Minibinder substitutions against a tail terminator protein

The target was a tail terminator protein, a type of protein that caps the growing tail of a bacteriophage. Its sequence: MSASLLLIELKQFLENVFEHVGVGDDNESLKIHLGWLPQTKAPSPGSGPAKQPDSDFPYLIIRALDGVEEEDNGKVTIRMLVGVQAKEENGYVEILSLIEKTKQALLKTGIIGGKFEIERPVKWKLFEEQPYPEWVGEILTTWTVPAILREVVFD

The site combined a long, proline-rich loop region, a second loop and several strands. The starting design was a 78-residue binder with five helices: GEEEAKEELKKWSREDLIAWVVKLSFVPTRNEFIETGLVYLMHKMKEELRKKLEKMSMDELIDRYMELVKEIEEAEAQ

Backbone model:
Amino acid sequence: MSASLLLIELKQFLENVFEHVGVGDDNESLKIHLGWLPQTKAPSPGSGPAKQPDSDFPYLIIRALDGVEEEDNGKVTIRMLVGVQAKEENGYVEILSLIEKTKQALLKTGIIGGKFEIERPVKWKLFEEQPYPEWVGEILTTWTVPAILREVVFD
Amino acid sequence: GEEEAKEELKKWSREDLIAWVVKLSFVPTRNEFIETGLVYLMHKMKEELRKKLEKMSMDELIDRYMELVKEIEEAEAQ
Repeated sequence: MSASLLLIELKQFLENVFEHVGVGDDNESLKIHLGWLPQTKAPSPGSGPAKQPDSDFPYLIIRALDGVEEEDNGKVTIRMLVGVQAKEENGYVEILSLIEKTKQALLKTGIIGGKFEIERPVKWKLFEEQPYPEWVGEILTTWTVPAILREVVFD
Repeated sequence: GEEEAKEELKKWSREDLIAWVVKLSFVPTRNEFIETGLVYLMHKMKEELRKKLEKMSMDELIDRYMELVKEIEEAEAQ
């Protein structure tokens, strides 16, 4: 399935881009997820006193929105939801930097998995209300995927 | 059993138990807040919940934690 393979390749690509890049106040590793934030499991009471739960931030969530099959190729729309935690006045710059680094990496590579090509325009925004100290935005991308060819029957 | 779970939870710090109650309270809905751009509302609701939990006894916090775990498990079974 082309859309699911695109998602897997995109996650892998972005994991490599951010492998040694700290994000937010504590230079934490970016958590990259397909679809949704993963389910949180409550700790068993019997495993001893629990420590604080892990933060959802910083995150980049990769979500396929829709797709179309055209004569020469297919197109898939991918939404990326991003968030960072920054308690200092630099939180605006932190979320903007995360968006910019992601956008630049995707546009510079142009092709992912050897066959998925990012299209222009690439849209991004910061949400108007920012929940200090949590800063959030989105990136919207369109990808060209290989065409599904009609099966040829020889008789 | 339930009584054994409650005894183990009494060994947790109050701070850690509150943090988990807040976290678990939003597990069912956090993705909705994220996708609709309403993370600011979720943050405000978490702060209000934390203030409420800070007034509870340790026994009340334990009961709330157990209730949330049960609700999450029941939702997952469907």

The structures were models, so every effect on binding described here should be read as a prediction. Each round altered the incumbent, the best design up to that point, and was compared with it. Substitutions always refer to the binder.

Round 1 tried A19->F + N31->W + I34->L + H43->V, and predicted affinity was far lower. The original residues had touched, respectively, target P53, W36 and L37, a hydrophobic patch (L37, Y59, I61, L81), and P131 and Y132. Large aromatics may have crowded the first two sites, but the model could not place this binder reliably, leaving the cause unknown.

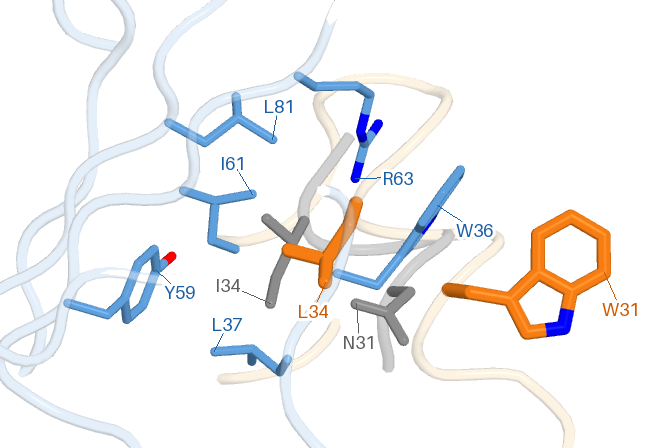
I34->L and N31->W near target W36, L37, Y59, I61 and L81, with old side chains in gray, new ones in orange and target residues in blue. Only one of the repeated predictions is pictured each time, with dashes for its possible hydrogen bonds; some don't hold up in repeat predictions, and the text doesn't count them.

Round 2 made H43->K in helix 4, and the modelled interface improved. Histidine had rested on target P131 and hydrogen-bonded to the Y132 backbone. Lysine lay against both residues and formed a salt bridge with target E134. A flexible, positively charged side chain probably suited this acidic spot better. This design became the incumbent.

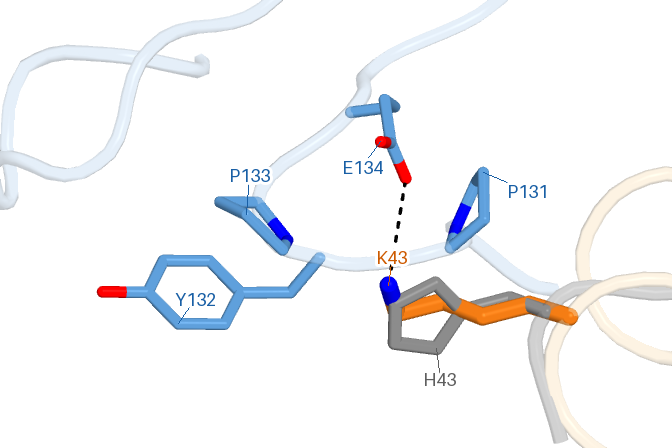
H43->K beside target P131, Y132 and E134.

With E8->K + A19->G + K23->M + N31->D in round 3, predicted binding was reduced. In helix 2, methionine kept K23's contact with target P53 but gave up its salt bridge to D56, its hydrogen bond to the D54 backbone and its contact with T40. Glycine only grazed P53, and binder D31 no longer packed against target L37, while K8 kept the old contacts. Losing the charge at 23 was a plausible cause, though it was not tested separately.

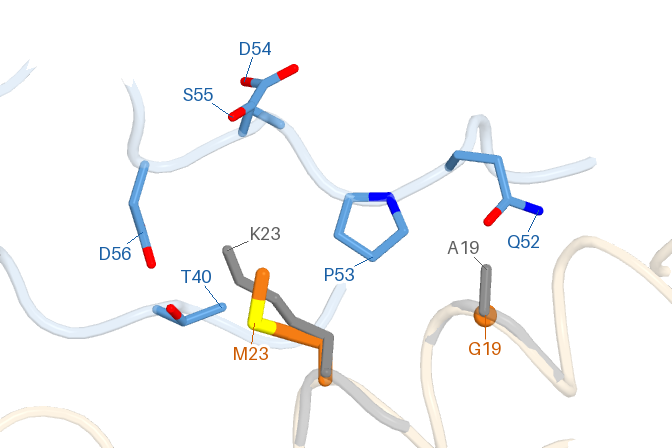
K23->M and A19->G near target T40, P53, D54 and D56.

In round 4, A5->L + E8->V + A19->Q + R30->Q was strongly disfavored by the calculation. R30, in helix 3, had packed against target L37, hydrogen-bonded to T40 and the P38 backbone, and paired with D56. The shorter, neutral glutamine hardly reached this region. The other new residues still touched target P45 or P53, which made the missing arginine the likeliest explanation.

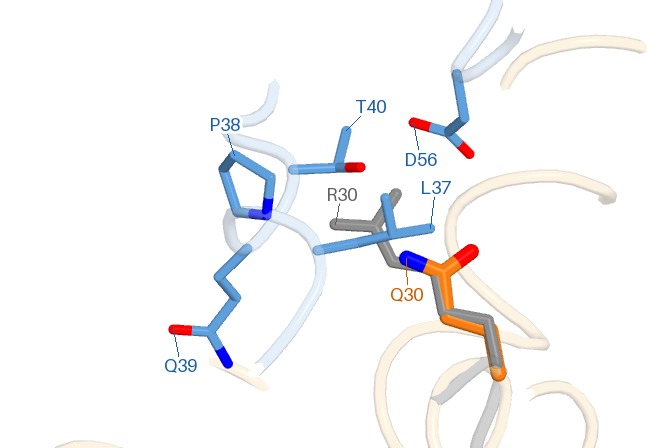
R30->Q near target L37, P38, T40 and D56.

The round 5 design, A5->Y + I34->V + V39->A + E76->D, was predicted to bind much more weakly. Binder V34 had no lasting hold on the hydrophobic patch, and A39 kept target V136 but lost P131. Y5 gained a hydrogen bond to the target P43 backbone as binder Y65 lost its own, and binder E8 and L9 left target P45. Position 76 stayed peripheral. Trimming two nonpolar side chains while enlarging one in helix 1 may have unseated the binder.

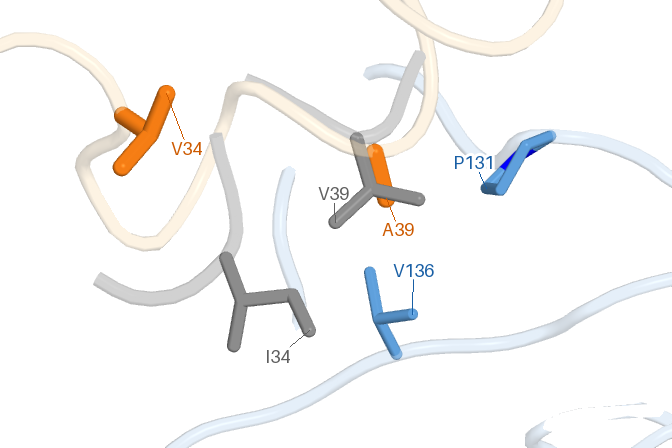
I34->V and V39->A, with target P131 and V136 drawn and the old binder laid onto the new pose.

Round 6 tested L38->Q, which left predicted binding essentially unchanged. Neither side chain at this helix 4 position engaged the target consistently, so there was presumably little to gain or lose. The incumbent was retained, as after every tie.

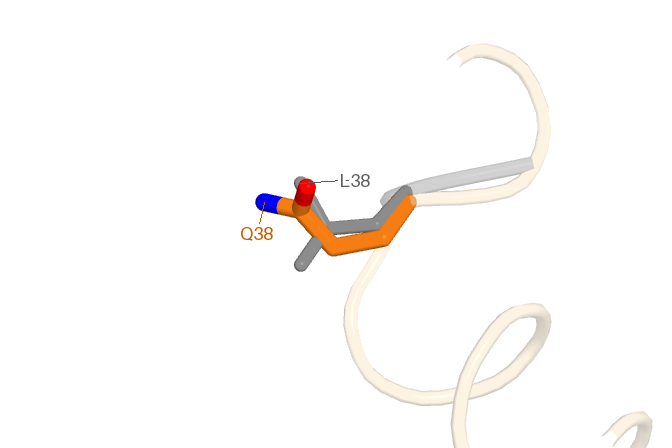
L38->Q, with no target residue near enough to be drawn.

E76->M, in round 7, made no appreciable difference to predicted affinity. Both glutamate and methionine merely brushed target Q39 from helix 5, so removing the charge created no new packing.

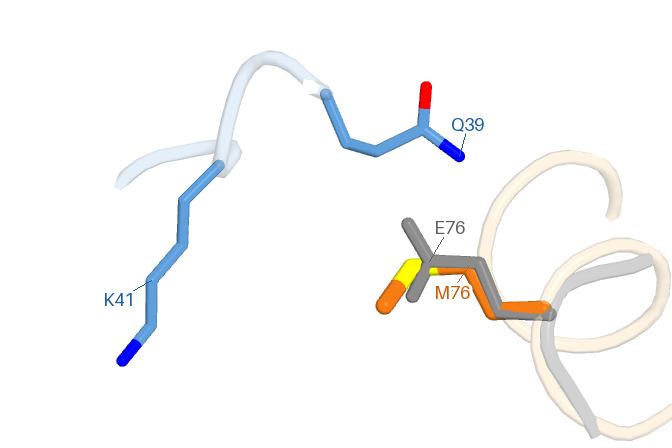
E76->M near target Q39 and K41.

Round 8 combined L9->Y + L24->Q + E35->K + Y40->H, and predicted binding stayed about level. Positions 9, 24 and 40 kept their target partners: P45, A42, and E129 with P131. At 35, a salt bridge to target R63 gave way to two neighboring positive charges, although packing on R63 and a backbone hydrogen bond to target R79 survived. Those contacts, or new packing by binder W20 and V69, may have offset the repulsion.

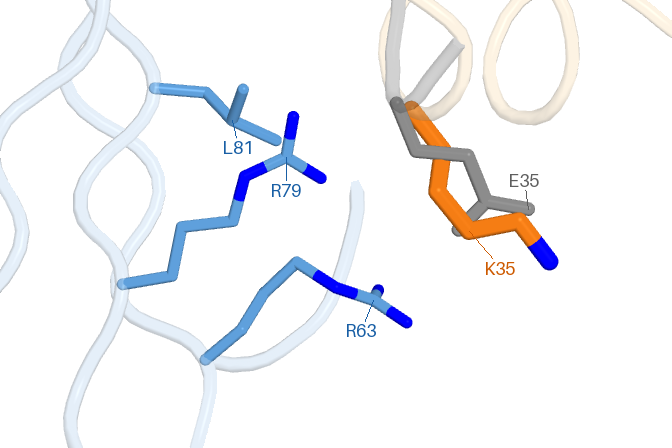
E35->K beside target R63, R79 and L81.

The modelled interface deteriorated in round 9, with A19->S + V21->I + I34->V + K43->R. Arginine touched target E134 and hydrogen-bonded to the Y132 backbone, but did not reproduce lysine's salt bridge. Valine kept target Y59 and L81 while losing L37 and I61. Serine added a hydrogen bond to target Q52, and position 21 stayed off the interface. The lost salt bridge may have mattered, but the effects could not be separated.

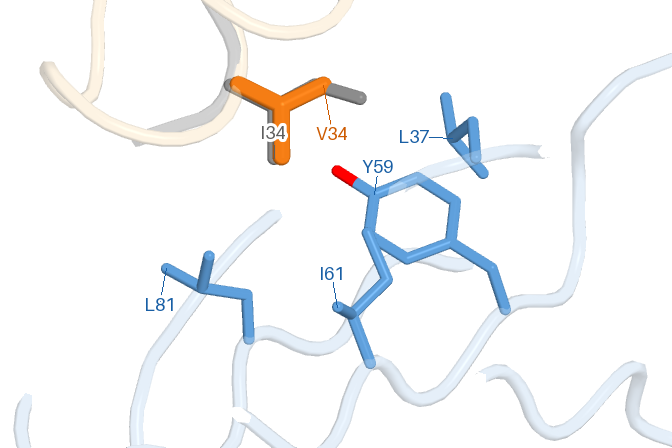
I34->V against target L37, Y59, I61 and L81.

Round 10 introduced K11->W in helix 1, with no real change in predicted affinity. Aromatic rings often stack well on proline, but tryptophan here only skimmed target P49, just as lysine had.

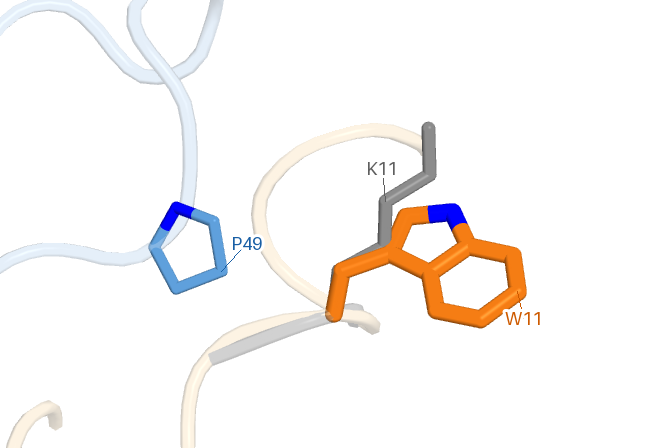
K11->W near target P49.

For E15->Y in round 11, the calculation showed no clear preference. Tyrosine in helix 2 settled against target Q52, which glutamate had hardly reached, while binder E8 lost contact with target G46. Extra packing on a polar loop residue apparently added little.

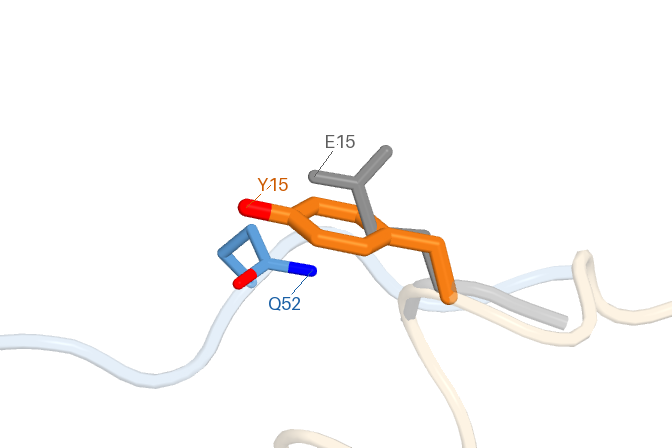
E15->Y beside target Q52.

Round 12 made G37->M, and predicted binding was sharply reduced. Glycine, in the loop between helices 3 and 4, had only lightly touched target F127. Methionine packed against target F127, V136 and G137, so the contacts alone did not explain the drop. The turn may have needed glycine's backbone freedom, or the side chain may have been too large for the gap.

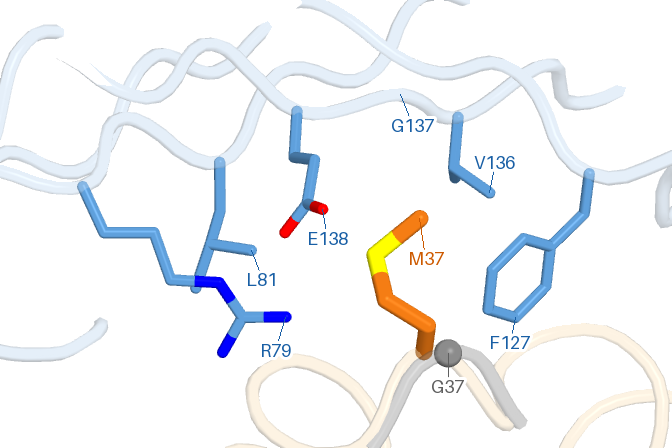
G37->M near target F127, V136 and G137.

In round 13, E15->I + K23->R + N31->L + E35->K gave a design predicted to bind far more weakly. No dependable bound arrangement emerged, so the new contacts were unknown. E35->K had been tolerated in round 8, in different company. As in round 1, a nonpolar residue replaced N31, which had hydrogen-bonded to the target L37 backbone, a suggestive pattern but not proof.

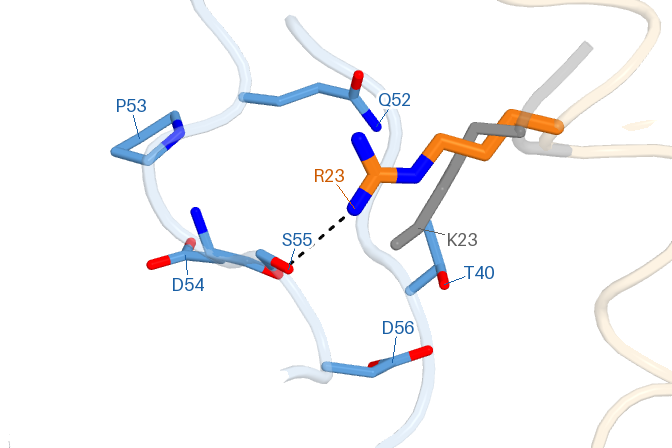
K23->R near target T40, P53, D54 and D56.

Round 14 brought S13->P + D16->N + I34->V + T36->Q, and predicted affinity was higher. N16 kept aspartate's hydrogen bond to target Q52 and added one to the A50 backbone, something an amide can donate and a carboxylate cannot. P13 lay just within reach of target P49 and may have stiffened the loop before helix 2. V34 touched only target Y59, and Q36 made no lasting contact. Since I34->V had also appeared in two disfavored designs, the gain may have come from elsewhere, but no substitution was isolated. All four entered the new incumbent.

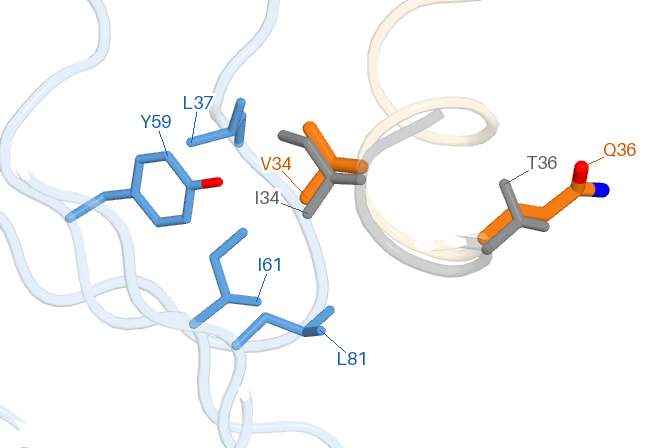
I34->V and T36->Q, with target L37, Y59, I61 and L81.

R14->K + Y40->L + M45->L + A77->E was disfavored by the calculation in round 15. Only position 40 lay at the interface, where tyrosine had spanned target E129, Q130 and P131, and leucine lost Q130. A flat ring may cover this loop better, consistent with histidine being tolerated in round 8. The other substitutions could have acted through the binder's fold.

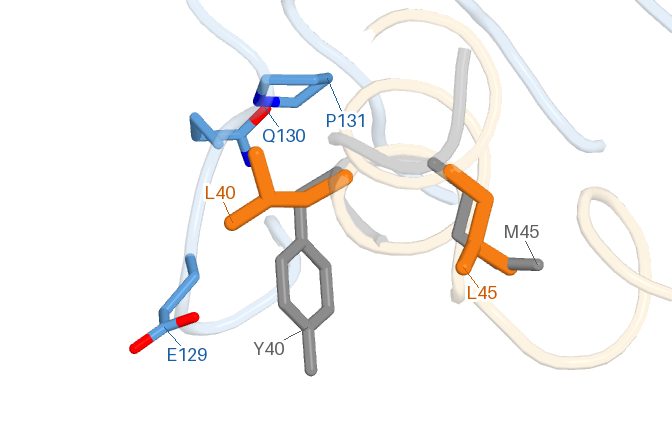
Y40->L and M45->L, with target E129, Q130 and P131.

Round 16 tested K23->R alone, and predicted binding was about the same. Arginine preserved the contacts with target P53, the D54 backbone and D56, and hydrogen-bonded to T40 while binder R30 ceased to. Either positive side chain seemed to serve, so this substitution by itself was unlikely to explain round 13.

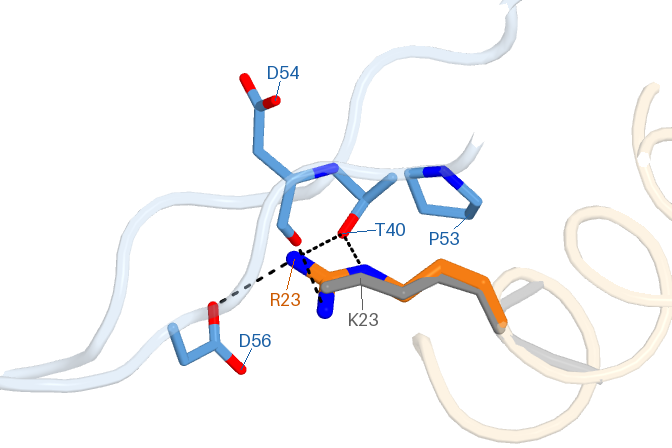
K23->R among target T40, P53, D54 and D56.

With E8->A in round 17, the modelled interface neither improved nor deteriorated noticeably. Alanine still rested on target P45, suggesting that this helix 1 contact needed neither length nor charge. Binder R30 again lost its hydrogen bond to target T40, at no evident cost.

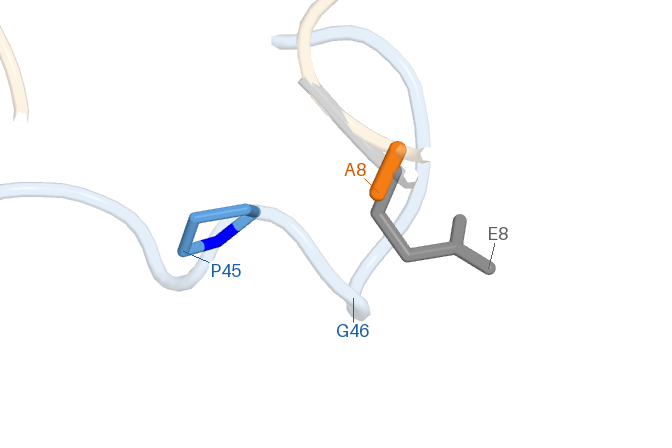
E8->A near target P45 and G46.

Round 18 made V34->E, and predicted affinity was lower. Glutamate left target Y59 for L37, and neighboring binder N31 lost both its packing and its hydrogen bond with L37, whose backbone bonded to binder R30 instead. A charge was probably a poor match for this hydrophobic patch.

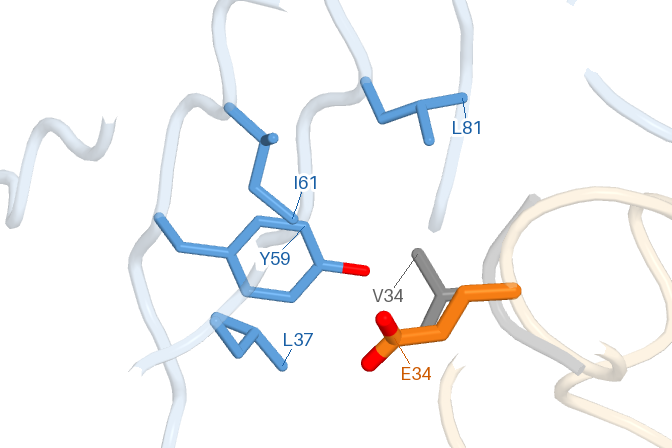
V34->E near target L37, Y59, I61 and L81.

The best design was therefore that of round 14, carrying S13->P + D16->N + I34->V + T36->Q + H43->K. Its modelled interface was confident and greatly improved over the start. Its sequence: GEEEAKEELKKWPRENLIAWVVKLSFVPTRNEFVEQGLVYLMKKMKEELRKKLEKMSMDELIDRYMELVKEIEEAEAQ

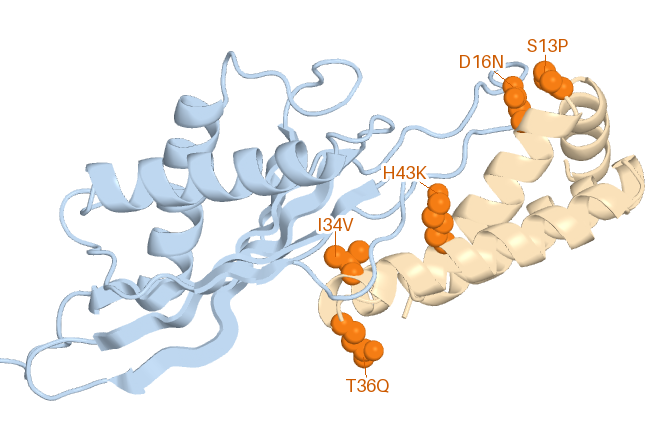
The final complex, with the target in pale blue, the binder in pale orange and side chains that differ from the start as orange spheres.

Overall, the predictions favored positive side chains facing the target's acidic residues: lysine at binder 43 for E134, and lysine or arginine at 23 together with arginine at 30 for D56. They favored a modest nonpolar residue at 34 against target Y59, and glycine at 37. Less firmly, they supported asparagine at 16 and 31 for hydrogen bonds to the target backbone, and valine at 39 and a ring at 40 over target P131. Binder W12, W20 and Y65 also gripped the proline-rich loop around target P43, but were never varied.

The clearest things to avoid were a bulky residue at 37 and an acidic one at 34. Neutral residues at 23 or 30 and large nonpolar ones at 31 were also disfavored, though only in combinations. Single substitutions at binder positions 8, 11, 15, 38 and 76 offered no predicted gain.